# Edits to a minibinder against ribonuclease VapC

The target was ribonuclease VapC from Archaeoglobi.

Target sequence: MKVFFDTNFLVSLIVETEFSERARKVLESYIDSDFITSINVLEEVSFILRKLMKMRNEDMVEKLRKLLEGLEIEVIEHLPLEEFFEVLREYPLLPNDALIAATCRYYGIRRIATFDEDFKRVDFLEIITEGF

Starting minibinder: MKSKSWAAEEREVFLEALFPDGDDEHQIKYFKLYHKFMKKQKKLRYKLMDSDLSEEEKREIKKQMEKDEEEFLKELEEVEENQ

Folding the sequences together gives this model.
């Protein structure tokens, strides 16, 4: 079973947010799953840590590395361009959401951990964070 | 406590180490303002993406986005001052 971690879910595992308790409960429920994210999500997480937490780059790298290694999160670094374009054409999504959706579809990931309701627009994804 | 796989047990140990103090109501307040702001912004961006909006309607949405950003920055400053 594969689960994709979106930006706000990962941020809530790294630092305490209003979602962190819910994120931990979701993680415990899916603890035996294959945890997956993507390089563009990590870019977004890095931006938030730098801007909101005033985190130094060295500290940011350390926190990200510990999270990825400690939870054994696979990072997807490749998506064919046409897969991204197809999702942009097929779904009324902003480009960052379309990139995530296309990555999930291409790699056969049907479950997403996110606190963003806009992924309800994507009929091949189940938002597993609902109900927590 | 129910039986768990070895990988699950290691992940849980790591998760406990990730939030050792379980603190920072100030940080939670910061992120709550940020997430509220981001949700508002994303909703308006989706409005700009869809529909047969007039140029006037597009300008009004962009003005609202700017106003919301100014309010967000002001709210953040207040949280910093109360620390």
């Amino acid at each position: 079973m594969k689960v994709f971690f979106d930006t706000n879910f990962l941020v809530s595992l790294i630092v305490e947010t209003e979602f962190s308790e819910r994120a931990r409960k979701v993680l415990e429920s899916y603890i035996d799953s294959d945890f997956i994210t993507s390089i563009n999500v990590l870019e977004e997480v890095s931006f938030i840590l730098r801007k909101l937490m005033k985190m130094r780059n060295e500290d940011m790298v350390e926190k990200l590395r510990k999270l990825l290694e400690g939870l054994e999160i696979e990072v997807i670094e490749h998506l064919p361009l046409e897969e991204f374009f197809e999702v942009l054409r097929e779904y009324p999504l902003l480009p960052n959401d379309a990139l995530i959706a296309a990555t999930c579809r291409y790699y056969g990931i049907r479950r997403i951990a996110t606190f963003d309701e806009d992924f309800k627009r994507v009929d091949f994804l189940e938002i597993i964070t609902e109900g927590f | 406590m129910k039986s768990k796989s070895w990988a699950a047990e290691e992940r849980e140990v790591f998760l406990e180490a990730l939030f050792p103090d379980g603190d920072d109501e100030h940080q939670i307040k910061y992120f709550k303002l940020y997430h509220k702001f981001m949700k508002k912004q994303k909703k308006l961006r989706y409005k700009l993406m869809d529909s047969d909006l007039s140029e006037e309607e597009k300008r009004e949405i962009k003005k609202q986005m700017e106003k919301d950003e100014e309010e967000f920055l002001k709210e953040l400053e207040e949280v910093e001052e109360n620390q």

All structures and binding effects described here are computed predictions, not experimental measurements.

## D21→P + G22→E + R45→K

D21→P + G22→E + R45→K was predicted to impair binding. In the starting design, the first reference, loop residue D21 had no stable contact, G22 grazed target E16, and R45 in helix 2 lay against target L94. The new design could not be placed reliably, leaving the cause unresolved.

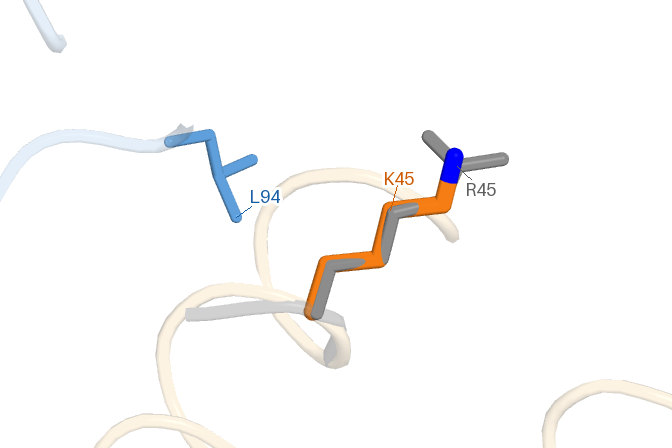
R45→K near target L94, with the old side chain gray, the new one orange and target residues blue. In every panel, a dashed line is a polar contact in that particular model; the description keeps to bonds found in a majority of the models.

## F19→L + Q27→E + H35→F

Predicted binding was also impaired by F19→L + Q27→E + H35→F. Binder F19 had touched target L13 and E16, while Q27 and H35 had hydrogen-bonded to the target's E16 backbone and E18, respectively. No dependable pose emerged. Phenylalanine cannot reproduce histidine's hydrogen bond, and E27 may have added unwelcome charge near target E16.

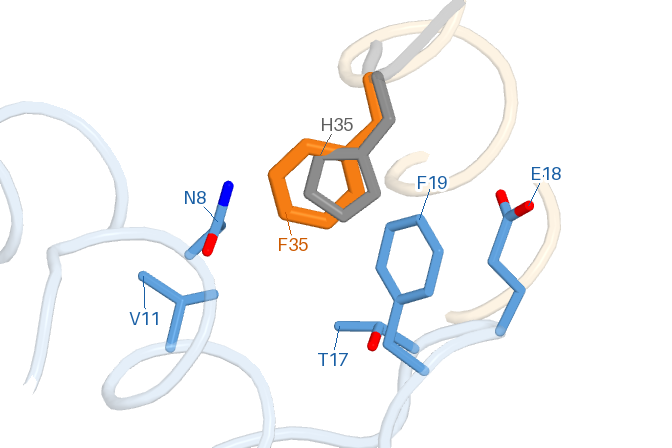
H35→F with target T17, E18 and F19.

## K2→R + H26→F + Y30→A

K2→R + H26→F + Y30→A was predicted to improve binding. None of the original residues had held a stable contact, nor did R2. In helix 2, however, F26 now met target M53 and A30 met target L52, while binder F31 gained target N8 and F19 but lost V15. A closer nonpolar fit probably helped, although no edit was isolated. All three were carried forward in the new reference.

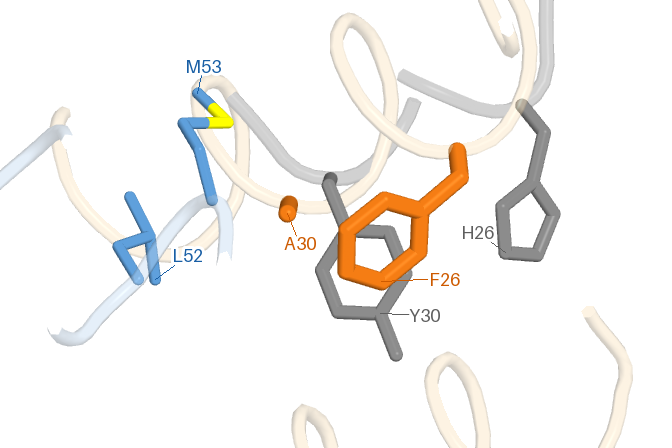
Y30→A and H26→F beside target L52 and M53.

## F14→L + F19→A + E80→A

The model predicted that F14→L + F19→A + E80→A would impair binding. F14 in helix 1 had covered target K66, L67 and G70, whereas leucine only brushed G70 and L71. A19 gave up packing against target L13 and R24, and A80 in helix 3 lost a salt bridge to target K54. The smaller side chains apparently left useful surface uncovered.

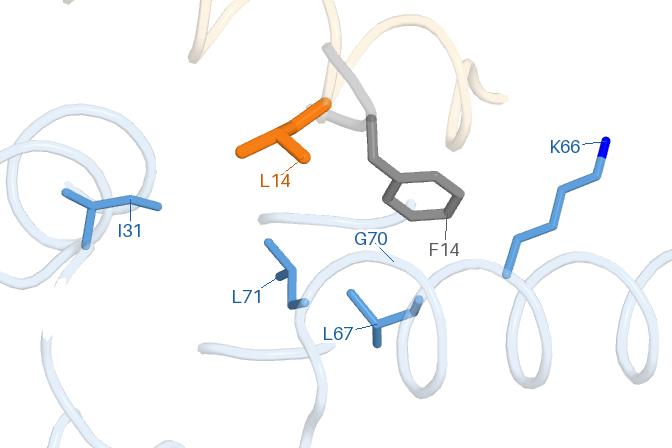
F14→L among target K66, L67, G70 and L71.

## E10→N + R11→M + E80→F

E10→N + R11→M + E80→F was predicted to impair binding severely, and its pose was uncertain. Binder R11 had hydrogen-bonded to the backbone of target I31 and S33 and paired with target E72, which methionine cannot do. These losses and that of the E80 salt bridge may have outweighed any relief of repulsion between binder E10 and target E72.

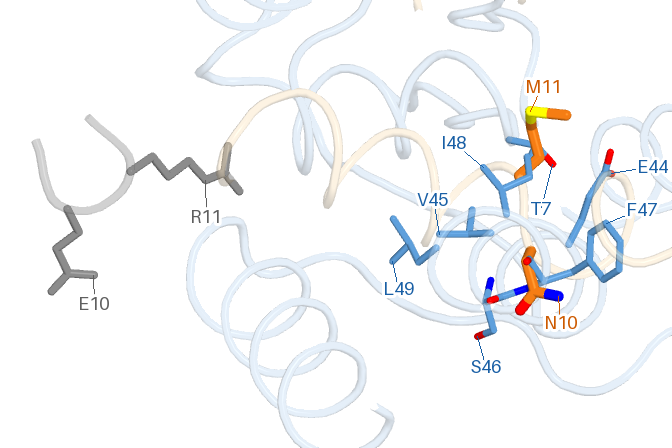
R11→M and E10→N overlaid on the earlier pose, with target E44, F47 and I48.

## F19→L + Q27→N + F31→E

For F19→L + Q27→N + F31→E, the prediction was greatly impaired binding, with no trustworthy pose. F31 in helix 2 had occupied a largely nonpolar site including target V11, F19, I48 and M53, where burying a carboxylate would probably be costly. The other edits shortened side chains that had reached target L13 and E16.

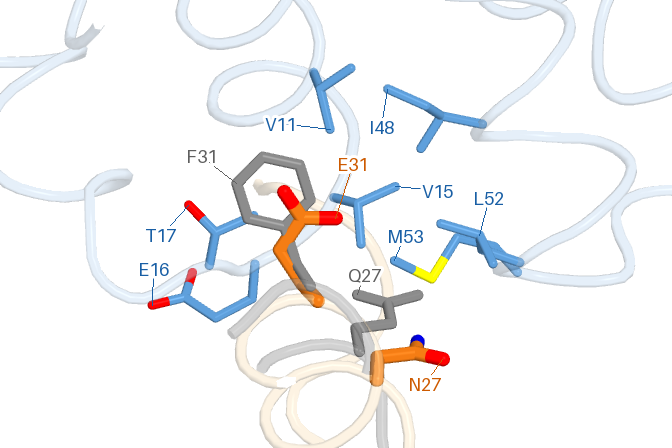
F31→E and Q27→N with target V11, E16, I48 and M53.

## E12→Q + F26→W + Y46→W

E12→Q + F26→W + Y46→W impaired predicted binding. Q12 remained peripheral, and W26 added contact with target K54. Y46 in helix 2 had hydrogen-bonded to target D97 and the L94 backbone. Tryptophan lay on target P92, L93 and L94 but made neither bond and no longer reached D118 or R121, suggesting that the tyrosine hydroxyl mattered.

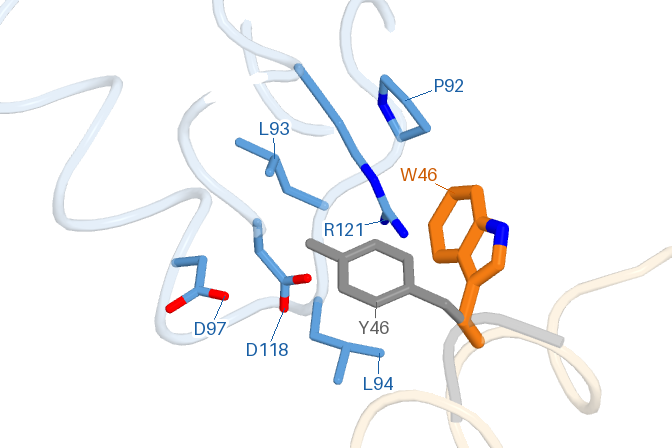
Y46→W with target L93, L94, D97 and R121.

## H35→L + R45→Y + Y46→L

H35→L + R45→Y + Y46→L was expected to impair binding sharply. L35 and Y45 kept their predecessors' contacts with target F19 and L94, respectively. L46 retained only packing on target L94, losing the hydrogen bonds and the rest of tyrosine's reach, which again pointed to Y46.

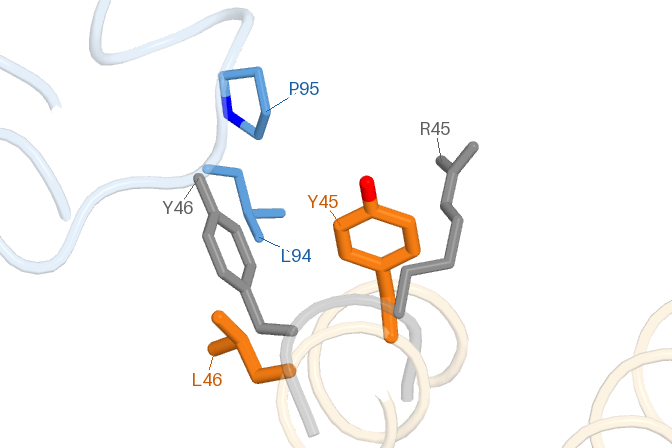
Y46→L and R45→Y near target L94 and P95, with the old binder overlaid on the new pose.

## I28→H + K42→F + D50→Q

A large impairment of binding was predicted for I28→H + K42→F + D50→Q, whose placement was unreliable. Binder I28 had rested on target E16 and T17. Further along helix 2, K42 had formed salt bridges with target D97, D116 and D118, and D50 with target R121. Removing both charges plausibly cost this electrostatic match.

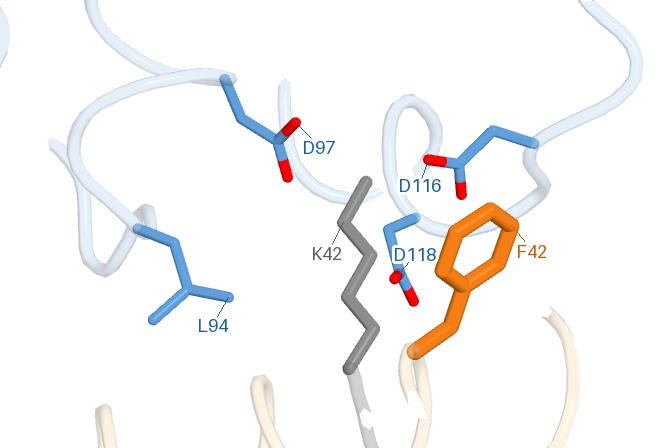
K42→F overlaid on the earlier pose, with target D97, D116 and D118.

## F31→L + R45→L + E80→Y

F31→L + R45→L + E80→Y strongly impaired predicted binding and gave no credible pose. Leucine kept position 31 nonpolar but may have underfilled the site around target V11 and I48. The design also replaced R45 beside target L94 and removed the charge paired with target K54.

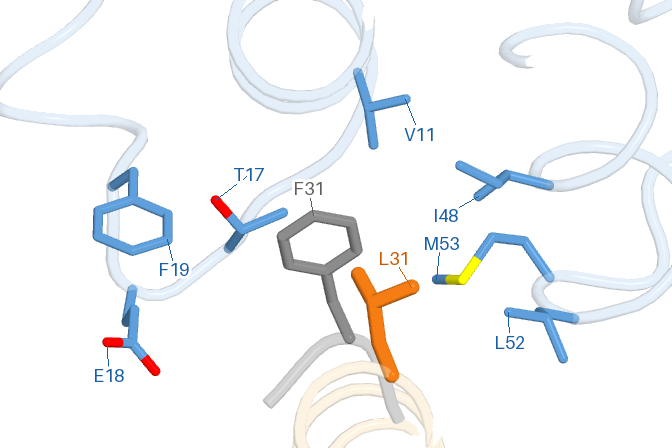
F31→L with target V11, F19, I48 and M53.

## F19→S + I28→F + A30→G

Binding was predicted to be impaired by F19→S + I28→F + A30→G. F28 added target E18 to isoleucine's contacts, but S19 left target L13 and R24, and G30 hardly reached target L52. Lost packing, and perhaps glycine's poor helix propensity, may have outweighed the gains.

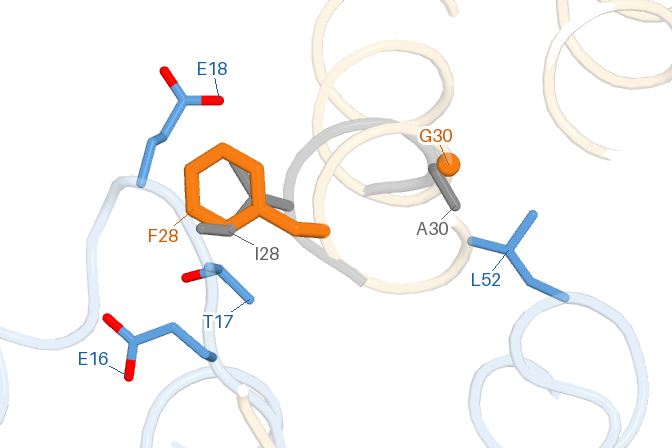
I28→F and A30→G with target E16, T17, E18 and L52.

## R11→M + F14→I + F31→Q

R11→M + F14→I + F31→Q was predicted to impair binding heavily, leaving the pose undetermined. It removed arginine's bonds to target I31, S33 and E72, along with the rings lying on target L67 and I48. Any of these losses could have contributed.

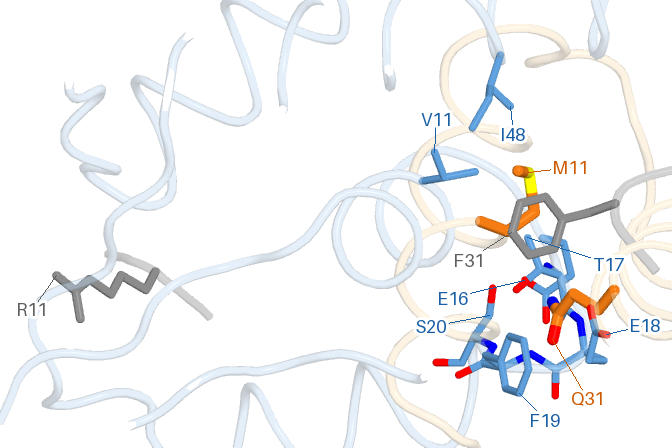
R11→M and F31→Q overlaid on the earlier pose, with target V11, F19 and I48.

## L15→V + L18→Y + A30→V

L15→V + L18→Y + A30→V left predicted binding essentially unchanged, and the reference stood. In helix 1, V15 kept target L27 but lost L71, while Y18 kept target L67 and added K66. V30 still touched target L52. Hydrogen bonds from binder Q27 and I28 to the target's E16 backbone disappeared, so they were evidently replaceable.

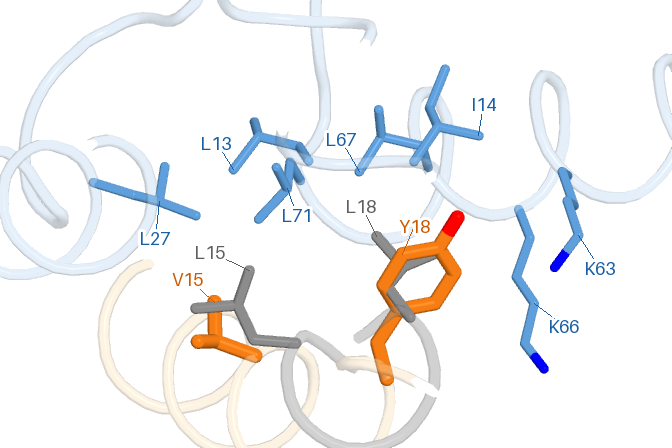
L15→V and L18→Y with target L27, K66, L67 and L71.

## K32→Y + D50→Y + L76→I

Predicted binding was markedly impaired with K32→Y + D50→Y + L76→I, and no pose was well supported. K32 and L76 had touched target E18 and L52, respectively. As with D50→Q, the charge facing target R121 was removed, a possible but unisolated cause.

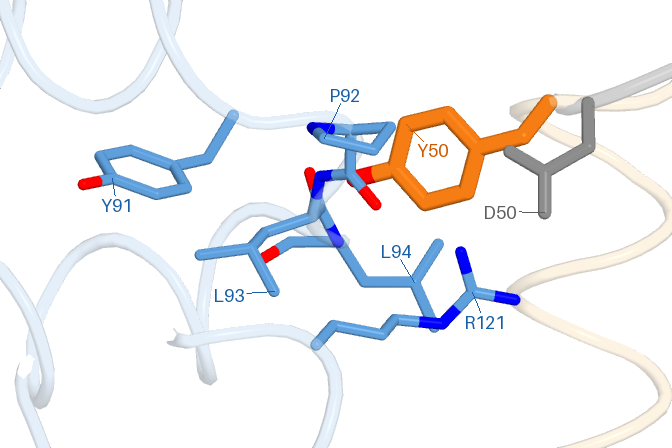
D50→Y overlaid on the earlier pose, with target P92, L93 and R121.

## E10→N + P20→R + K42→R

E10→N + P20→R + K42→R was predicted to impair binding greatly, again without a reliable pose. N10 removed a like charge near target E72, and R42 stayed positive, so charge offered no simple explanation. Arginine may have fitted the target's aspartate cluster poorly, or the binder loop may have needed rigid P20, which had lain on target V15 and E16.

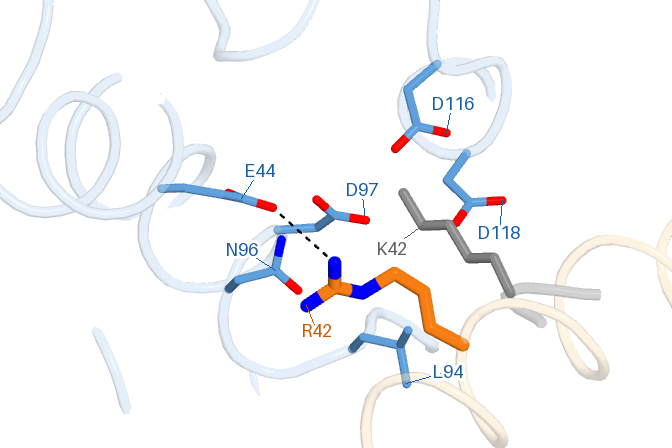
K42→R with target D97, D116 and D118.

## L15→I + D21→P + I28→Y

L15→I + D21→P + I28→Y was predicted to improve binding substantially, and the design became the reference. I15 preserved leucine's contacts with target L27 and L71. Unlike the unengaged aspartate, P21 nestled against target L13, I14, V15, E16 and S20. Y28 added target E18, and binder F19 gained target S20 and L27.

A better-seated loop was a plausible explanation. However, D21→P and an aromatic residue at 28 had each appeared in an impaired design, so the gain could be assigned only to the combination.

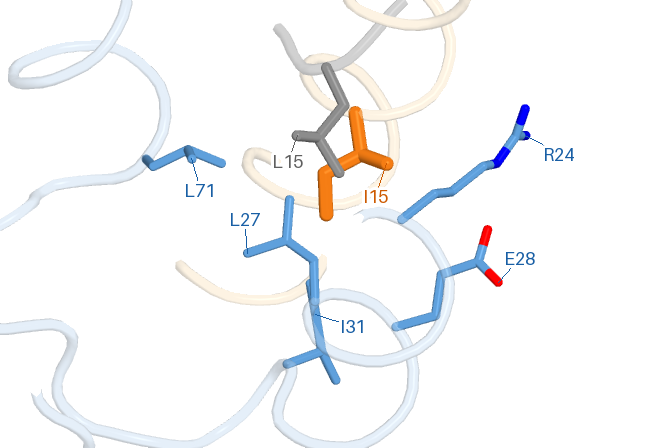
L15→I with target R24, L27, I31 and L71.

## The resulting design and the target's preferences

The best design carried K2→R + L15→I + D21→P + H26→F + I28→Y + Y30→A. It had a confidently modelled interface and was predicted to bind far better than the starting design.

Final sequence: MRSKSWAAEEREVFIEALFPPGDDEFQYKAFKLYHKFMKKQKKLRYKLMDSDLSEEEKREIKKQMEKDEEEFLKELEEVEENQ

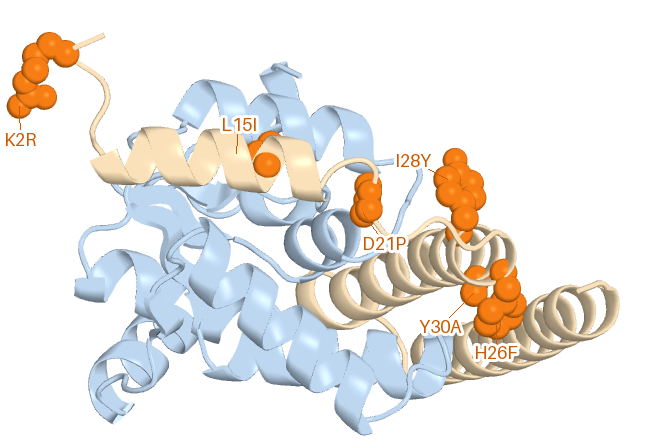
The final complex, with the target pale blue, the binder pale orange and side chains differing from the start as orange spheres.

Because edits came in groups, the preferences at individual positions remained inferences. The predictions favored phenylalanine at binder positions 14, 19 and 31, covering the target surfaces around L67, L13 and I48, respectively. They also favored specific polar partners: R11 for the target's I31 and S33 backbone, K42 for its aspartate cluster, Y46 for its D97 and L94 backbone, and acidic residues at 50 and 80 for its R121 and K54.

Improved predictions came with F26 and a small nonpolar residue at 30 against target M53 and L52, and with I15, P21 and Y28 together. The predictions argued against shrinking the phenylalanines, placing polar groups at 31, removing paired charges, or assuming that arginine could replace K42 or tryptophan Y46.